Design review of a minibinder against a Halorussus DUF7344 protein

A phenylalanine stands out from a helix near the start of the target, with greasy residues and charged side chains around it. The target is a DUF7344 domain-containing protein from Halorussus, and the sequence shown may be one domain of it. The binder is a helical miniprotein of 71 residues. All structures here are modelled, and the effect of each mutation is inferred from computation rather than measured.

Target sequence: MQNTTHSHTPTEQSLDTIFELVRNPRRRYAISVLSDRESPLSVSELAAAVARRTEDPDLDRPPATPDEVAGSLHHVHLPKMADANVVAYDAETGEVSLARADAVAPFVEAADDFQ

Starting binder sequence: SNEGRKILKMLKKMTPEEREEFAKEFPEFKEYEKKNREKIKEEAKELGWSVEMLQIIILAYIYYLSLKRNQ

This is the structural model for those sequences.
Amino acid sequence: MQNTTHSHTPTEQSLDTIFELVRNPRRRYAISVLSDRESPLSVSELAAAVARRTEDPDLDRPPATPDEVAGSLHHVHLPKMADANVVAYDAETGEVSLARADAVAPFVEAADDFQ
Amino acid sequence: SNEGRKILKMLKKMTPEEREEFAKEFPEFKEYEKKNREKIKEEAKELGWSVEMLQIIILAYIYYLSLKRNQ
């Protein structure tokens, strides 16, 4: 038995990618860092920058460490963003860059500016 | 190019009334909004954003695509 859905247009598929990626703040921050700096970055450099952006001195809890952020980037977020063609991630070298042809990244990054 | 960022900045500066007038020029946006009304509400709720903010991103992307098609 088939669960039939209507075919999505390329526009709808691209918007689905935007919605999926903006759900997690580490993905949004990672894209913002990659947009602001010369690529490629190492996962360690990216994680340190993302960790700094999630610091909040007003919270009564410790911030995520760069190592904790690097683990989530490596295991979860970078593979998801690479599968969506938003980043290029070489897990052997640990290098990350924005995909040059992907028009979706500016919209994912900008989502942090909308509160 | 920085087209996506420029479009988002432009739309963010509009009032809601100005954005509605602008959006009327894009039938694809109106069709998407009508077809996906409940999905947009659900995504905004999950993201913790207003429906308006999510609609701005959607409109910006559709406008961006329209610019590319007209070349």

That phenylalanine is the target's Phe19. Together with Leu15, Ile18 and Val22, and with Phe107, Ala110 and Phe114 near the C-terminus, it forms a hydrophobic surface that the binder's fourth helix lies across. The binder's third helix meets the target's Glu12, Asp16 and Arg23, while its first helix reaches Glu109. Each round mutates the best design so far and is compared with it.

Round 1 makes I58L in the fourth helix, and predicted binding is reduced. Leucine touches the target's Leu15 and Phe19, as isoleucine did, but the binder's Tyr61 loses its hydrogen bond to target Ser14 and its contact with Leu15. A different branching pattern may be enough to disturb the neighboring packing, despite some new contacts elsewhere. Ile58 stays.

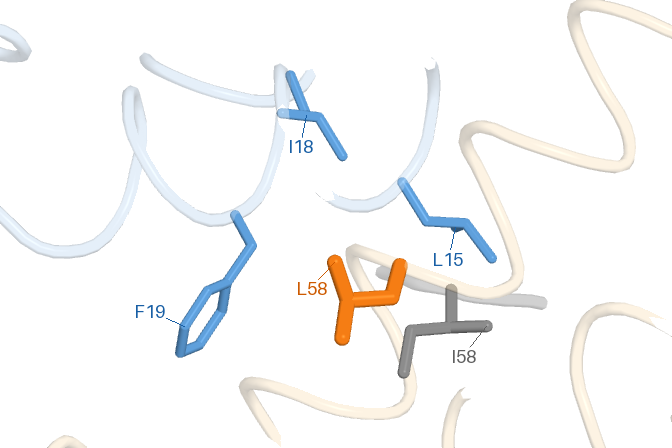
I58L beside target Leu15, Ile18 and Phe19, with the old side chain in gray, the new one in orange and target residues in blue. Dashes in these pictures mark polar contacts in a single prediction; only those that persist from model to model count as bonds in the text.

Round 2 pairs L8F in the first helix with E28L in the third, and the calculation disfavors them. The binder's Leu8 lay against target Phe107, Ala110 and Phe114, whereas phenylalanine meets Glu109 and Ala110 and misses both rings. Leu28 still touches target Thr11 but cannot make the glutamate's hydrogen bond. Either loss could matter, and neither mutation is kept.

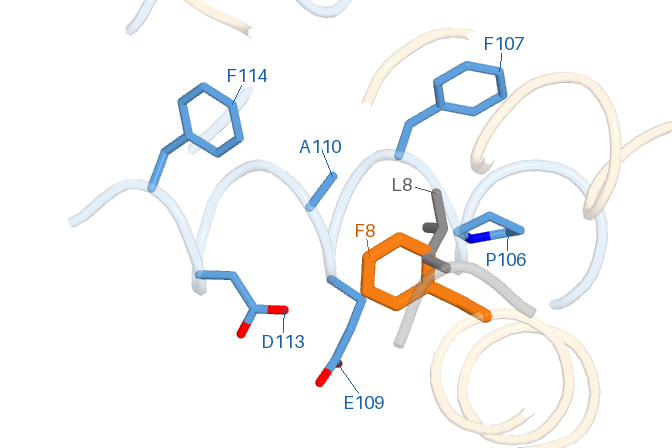
L8F near target Phe107, Glu109, Ala110 and Phe114.

Round 3 reverses a charge in the third helix with E43R, leaving predicted binding essentially unchanged. Glutamate rested on the target's Phe19 and formed a salt bridge with Arg23. Arginine also rests on the ring but pairs with Asp16. With opposite charges on either side of Phe19, one salt bridge apparently substitutes for the other. The starting design remains the best so far.

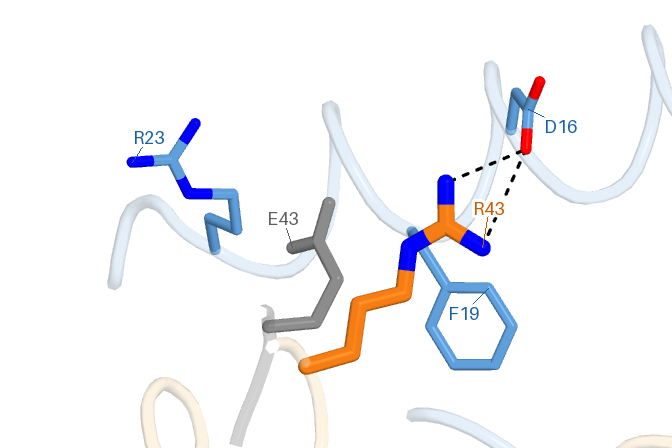
E43R among target Asp16, Phe19 and Arg23.

Round 4 tries E43P, which is predicted to bind far worse. The model no longer places the binder with confidence, so the new contacts cannot be read. Proline cannot pair with the target's Arg23, and it lacks the backbone hydrogen that a helix needs, so it may distort the third helix. It is discarded.

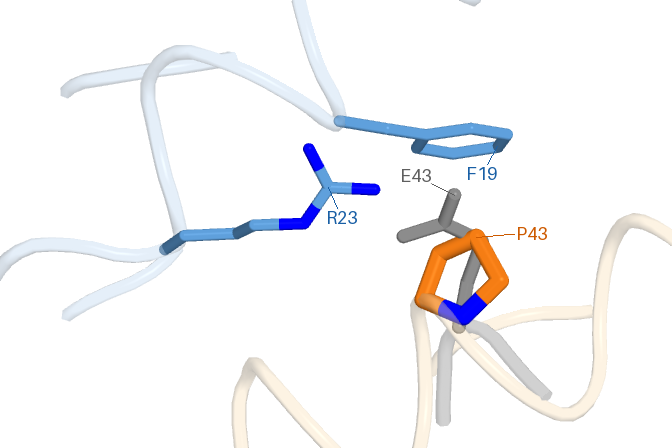
E43P, laid onto the earlier design's pose, near target Phe19 and Arg23.

Round 5 combines L54Q, I58K and Y61L, and the set is computed to be highly unfavorable. No reliable complex emerges. The binder's Leu54 and Ile58 covered target Phe19, while Tyr61 spanned Leu15, Ile18 and Phe107 and hydrogen-bonded to Ser14. Putting an amide and a charge on this greasy face while removing the ring plausibly dismantles the core, though the three effects cannot be separated. All are dropped.

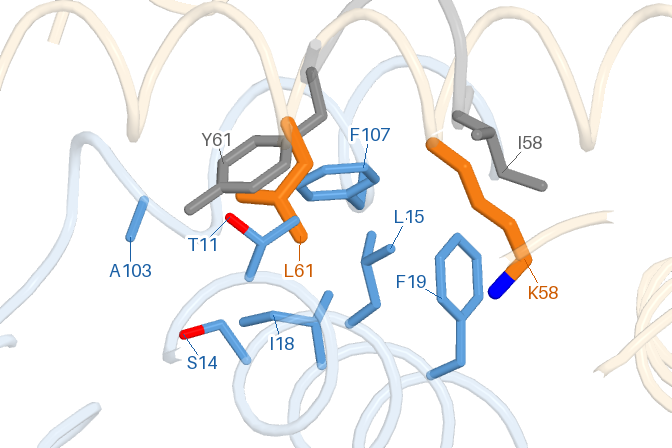
Y61L and I58K near target Leu15, Ile18, Phe19 and Phe107.

Round 6 introduces K35E, E43V and E46K along the third helix, and predicted binding falls sharply. The binder's Lys35 had a salt bridge with target Glu12, which now faces another glutamate. Val43 keeps contact with target Phe19 but gives up the bridge to Arg23, and Lys46 brings a positive charge close to that arginine. Trading attraction for repulsion is a likely cause, and the set is rejected.

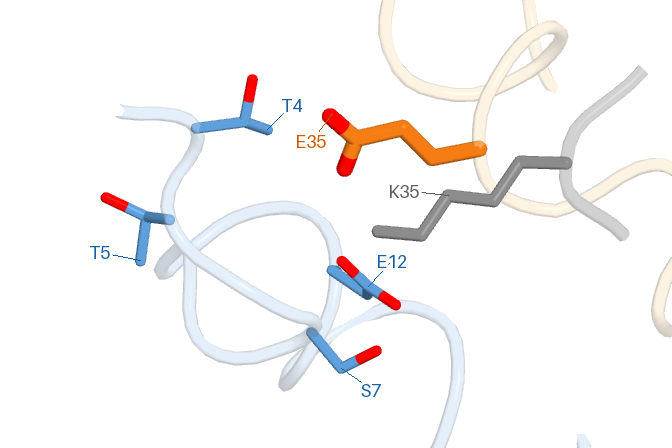
K35E near target Thr4, Thr5, Ser7 and Glu12.

In round 7, E43A and I62L are strongly disfavored by the calculation. Alanine is too short to hold either target Phe19 or Arg23. Leu62, in the fourth helix, only grazes target Thr11, where isoleucine made steady contact, and the binder's Glu28 also lets go of that threonine. The interface thins in two places, so neither mutation can be blamed alone, and neither is retained.

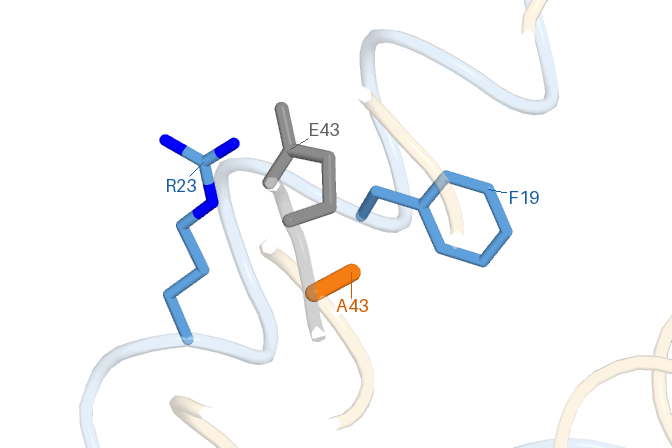
E43A near target Phe19 and Arg23.

Round 8 brings together Y32R, I56K and Y61S, and the variant is predicted to bind much worse. Its placement on the target is uncertain. Previously, the binder's Tyr32 lay on target Glu12 and Leu15, Ile56 on Phe114, and Tyr61 across the hydrophobic center. Charged or small polar replacements probably cover these surfaces poorly. The starting design stands.

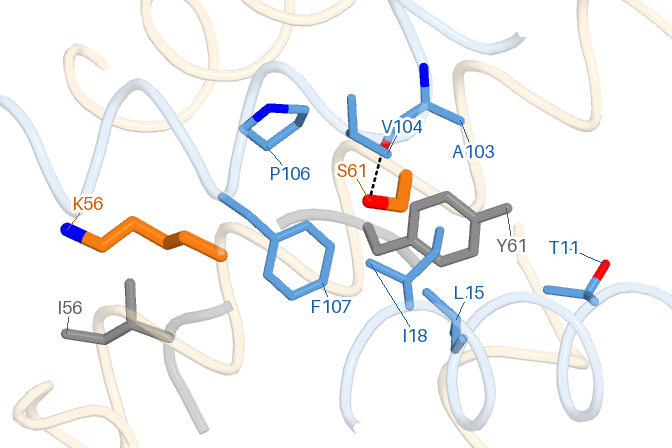
Y61S and I56K near target Leu15, Ile18, Pro106 and Phe107.

Round 9 makes Y32F and M53I, with a reduction in predicted binding. The binder's Phe32 keeps the tyrosine's contacts with target Glu12 and Leu15 and adds Phe19. Ile53, in the fourth helix, meets target Phe114 just as methionine did. These contacts do not explain the decline, and the pair is set aside.

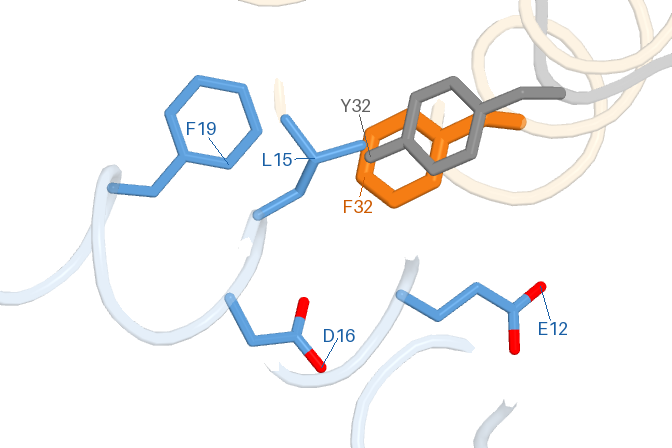
Y32F beside target Glu12, Leu15, Asp16 and Phe19.

Round 10 applies E28A, Y32R and K39E, a combination the calculation heavily disfavors. The model cannot settle on a binding arrangement. The mutations remove the binder's Glu28 hydrogen bond to target Thr11, take a ring off Leu15, and put an acid where Lys39 paired with Asp16. Lost packing and charge repulsion may both contribute. None is carried forward.

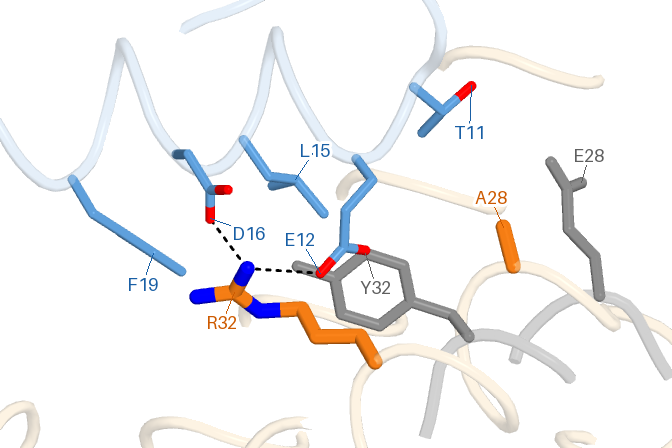
Y32R and E28A near target Thr11, Glu12, Leu15 and Asp16.

With L47A and R69N in round 11, predicted binding is about the same. The binder's Leu47, in the third helix, touched target Val22 and Arg23, and Arg69, near the end of the fourth, merely brushed Thr11. Neither replacement holds a steady contact, which suggests that these interactions contribute little in this design. The pair is not adopted.

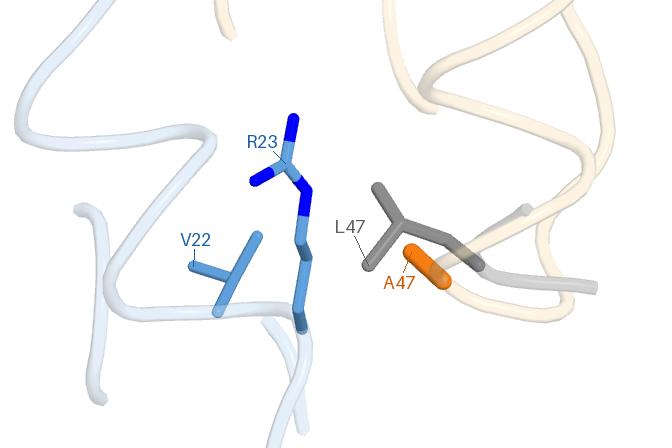
L47A near target Val22 and Arg23.

Round 12 combines L8Y, M53R and I57A, and predicted binding is improved. All three original binder residues touched target Phe114, and none of the replacements does. Tyr8 lies along target Glu109, Ala110 and Asp113, hydrogen-bonding to the aspartate. Arg53 rests on Ala110 and bonds to the backbone of Asp113, while the small Ala57 sits against Phe107. The binder's Arg5 also gains a salt bridge to target Asp112. Polar groups and a smaller side chain may fit this acidic end of the target better, but the credit belongs to the set. This becomes the best design so far.

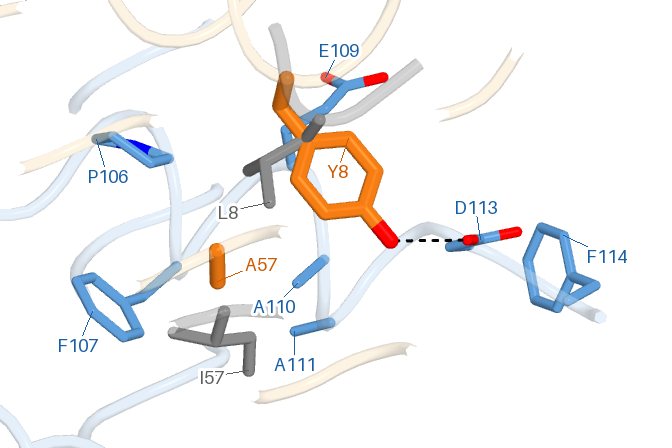
L8Y and I57A near target Phe107, Glu109, Ala110, Asp113 and Phe114.

Round 13 adds K12F and I62E to that design, with no clear change in predicted binding. The binder's Lys12, in the first helix, now pairs with target Asp113, and phenylalanine there finds no steady partner. Glu62 scarcely reaches target Thr11. Either the lost contacts matter little or new ones compensate, such as the binder's Tyr8 against target Pro106. Neither mutation is kept.

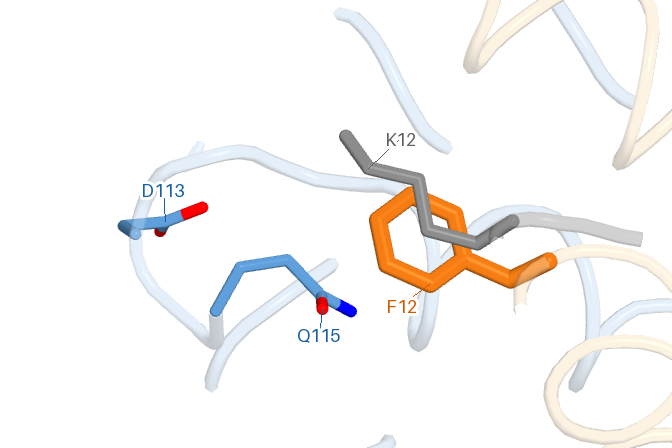
K12F near target Asp113 and Gln115.

E43H, in round 14, is computed to be roughly neutral. Histidine stays on the target's Phe19 without the salt bridge to Arg23, and the binder's Glu46 takes over that pairing. This handover may explain why the loss is tolerated. Glu43 remains in place.

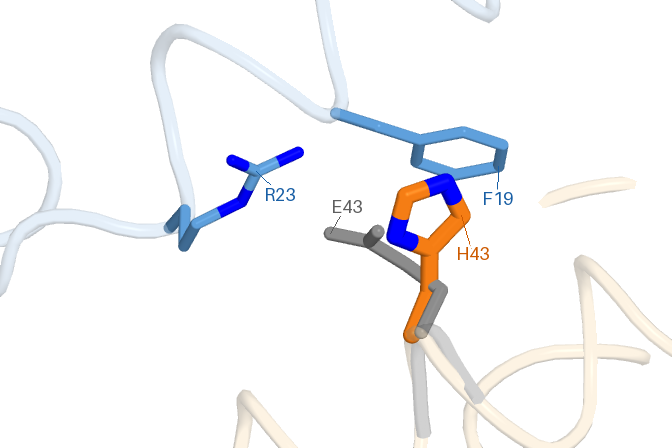
E43H beside target Phe19 and Arg23.

Round 15 makes K12I, and predicted binding holds level. Isoleucine only skims target Asp113, where lysine formed a salt bridge. As a lone mutation, it is better evidence that this bridge is dispensable, perhaps because water competes for charges at the rim. The round 12 design is retained.

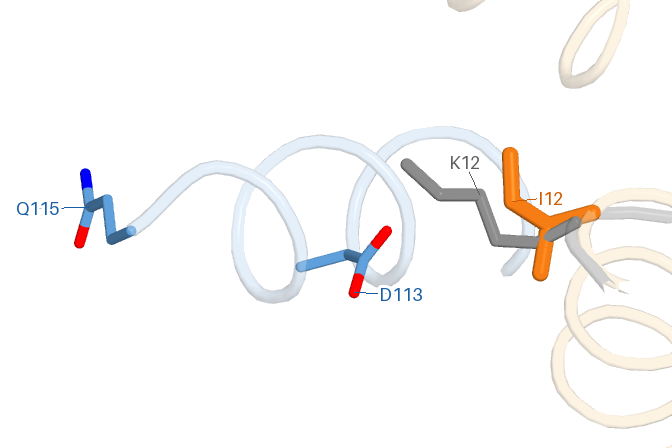
K12I near target Asp113 and Gln115.

Round 16 joins E43R with W49I, and the pair is favored by the calculation. The binder's Arg43 again lies on target Phe19 and trades Arg23 for Asp16. In the loop before the fourth helix, Trp49 touched target Phe107, Ala110 and Ala111, whereas isoleucine touches only Ala110. The backbone at the binder's Glu3 and Gly4 gains hydrogen bonds to target Asp102, although Glu3 brings a like charge near it. A smaller loop residue may let the binder settle differently, but W49I is not tested alone, and E43R was neutral only in an earlier background. Both are carried forward.

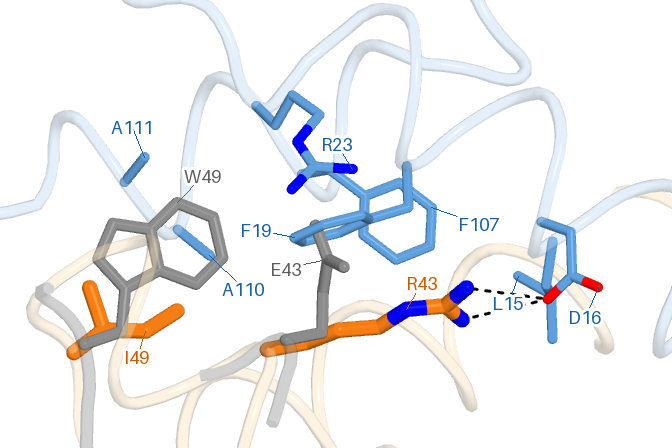
E43R and W49I near target Asp16, Phe19, Arg23, Phe107 and Ala110.

Round 17 makes R43L and L47Q, and predicted binding is greatly reduced. The binder's Leu43 touches target Phe19 and Arg23 but cannot pair with Asp16. Leu47, which now reaches target Phe19 and Arg28, keeps only Arg28 as glutamine. The lost salt bridge and the altered packing around the ring could both be responsible. The mutations are discarded.

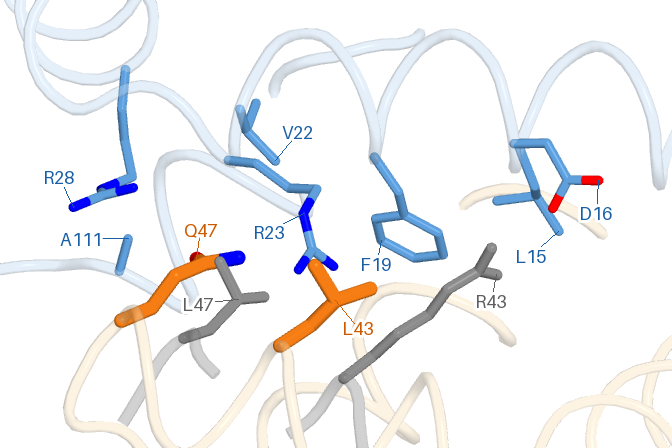
R43L and L47Q near target Asp16, Phe19, Arg23 and Arg28.

Round 18 pairs K12S with A57M, and the result is computed to be very unfavorable. The binder's Ser12 loses the bridge to target Asp113. Ala57 fitted against target Pro106 and Phe107, while methionine leaves Pro106 and extends to Phe19 and Ala110. The binder's Gly4 also loses its bond to target Asp102. Since other replacements of Lys12 were tolerated, crowding by methionine is the likelier cause, though it is not isolated. Neither is kept.

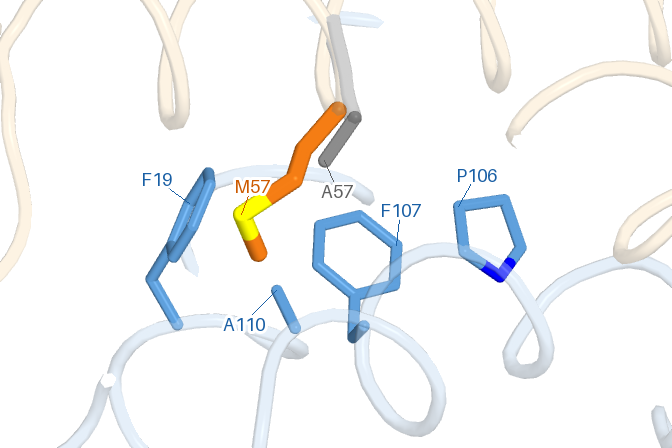
A57M among target Phe19, Pro106, Phe107 and Ala110.

Round 19 makes I62F, which is predicted to bind better. Isoleucine touched target Thr11, whereas the larger ring reaches Leu15. The binder's Leu54 and Ile58 gain contact with target Phe19, and Leu47 with Val22. Extending the hydrophobic core appears to outweigh the hydrogen bonds lost to target Thr11 and Glu12. The mutation is kept.

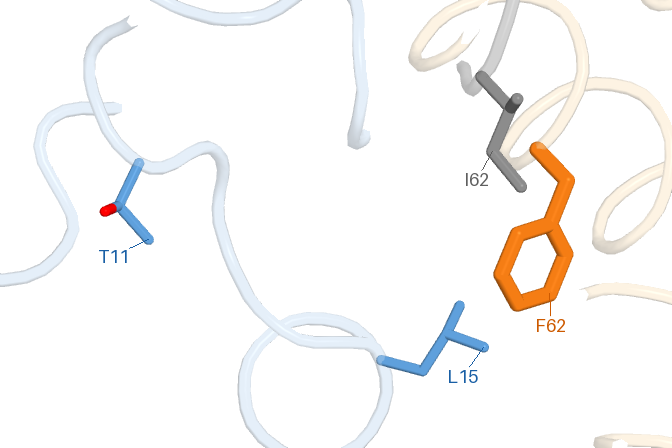
I62F near target Thr11 and Leu15.

The best design overall carries L8Y, E43R, W49I, M53R, I57A and I62F. It is predicted to bind far better than the starting design, and its interface is modelled with confidence.

Final binder sequence: SNEGRKIYKMLKKMTPEEREEFAKEFPEFKEYEKKNREKIKERAKELGISVERLQIAILAYFYYLSLKRNQ

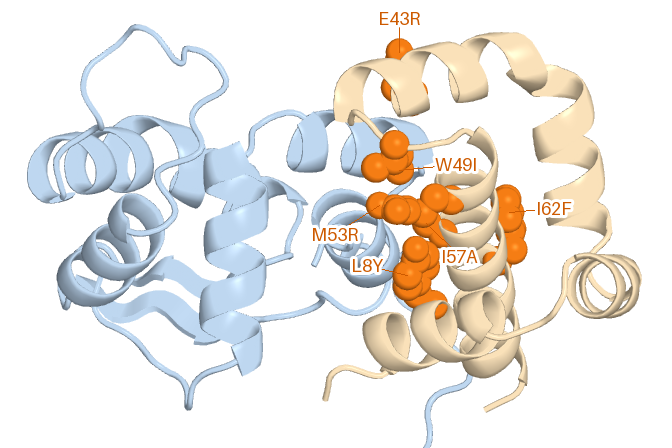
The whole final complex, with the target in pale blue, the binder in pale orange and side chains that differ from the start as orange spheres.

The predictions favor a binder that covers the target's Leu15, Ile18, Phe19 and Phe107 with hydrophobic side chains. Here that means Leu54, Ile58, Tyr61 and Phe62 on the fourth helix, supported by Tyr32, with a small residue at 57 against target Pro106 and Phe107. Toward the target's acidic C-terminus, they favor Tyr8 and Arg53 alongside Ala57, and contact with target Phe114 appears unnecessary. Binder position 43 suits a sizeable polar side chain that can lie on target Phe19, with arginine favored together with Ile49. Around the rim, the favored design sets Lys39 against target Asp16, Glu46 against Arg23, and Arg5 and Lys9 against Glu109, while binder position 12 is forgiving.

The calculations argue against proline in the third helix and against leucine in place of Ile58. Less directly, because these mutations came in groups, they discourage polar residues at binder positions 54 and 58, loss of the ring at 61, methionine at 57, aliphatic residues at 43, and like charges facing the target's Glu12, Asp16 or Arg23.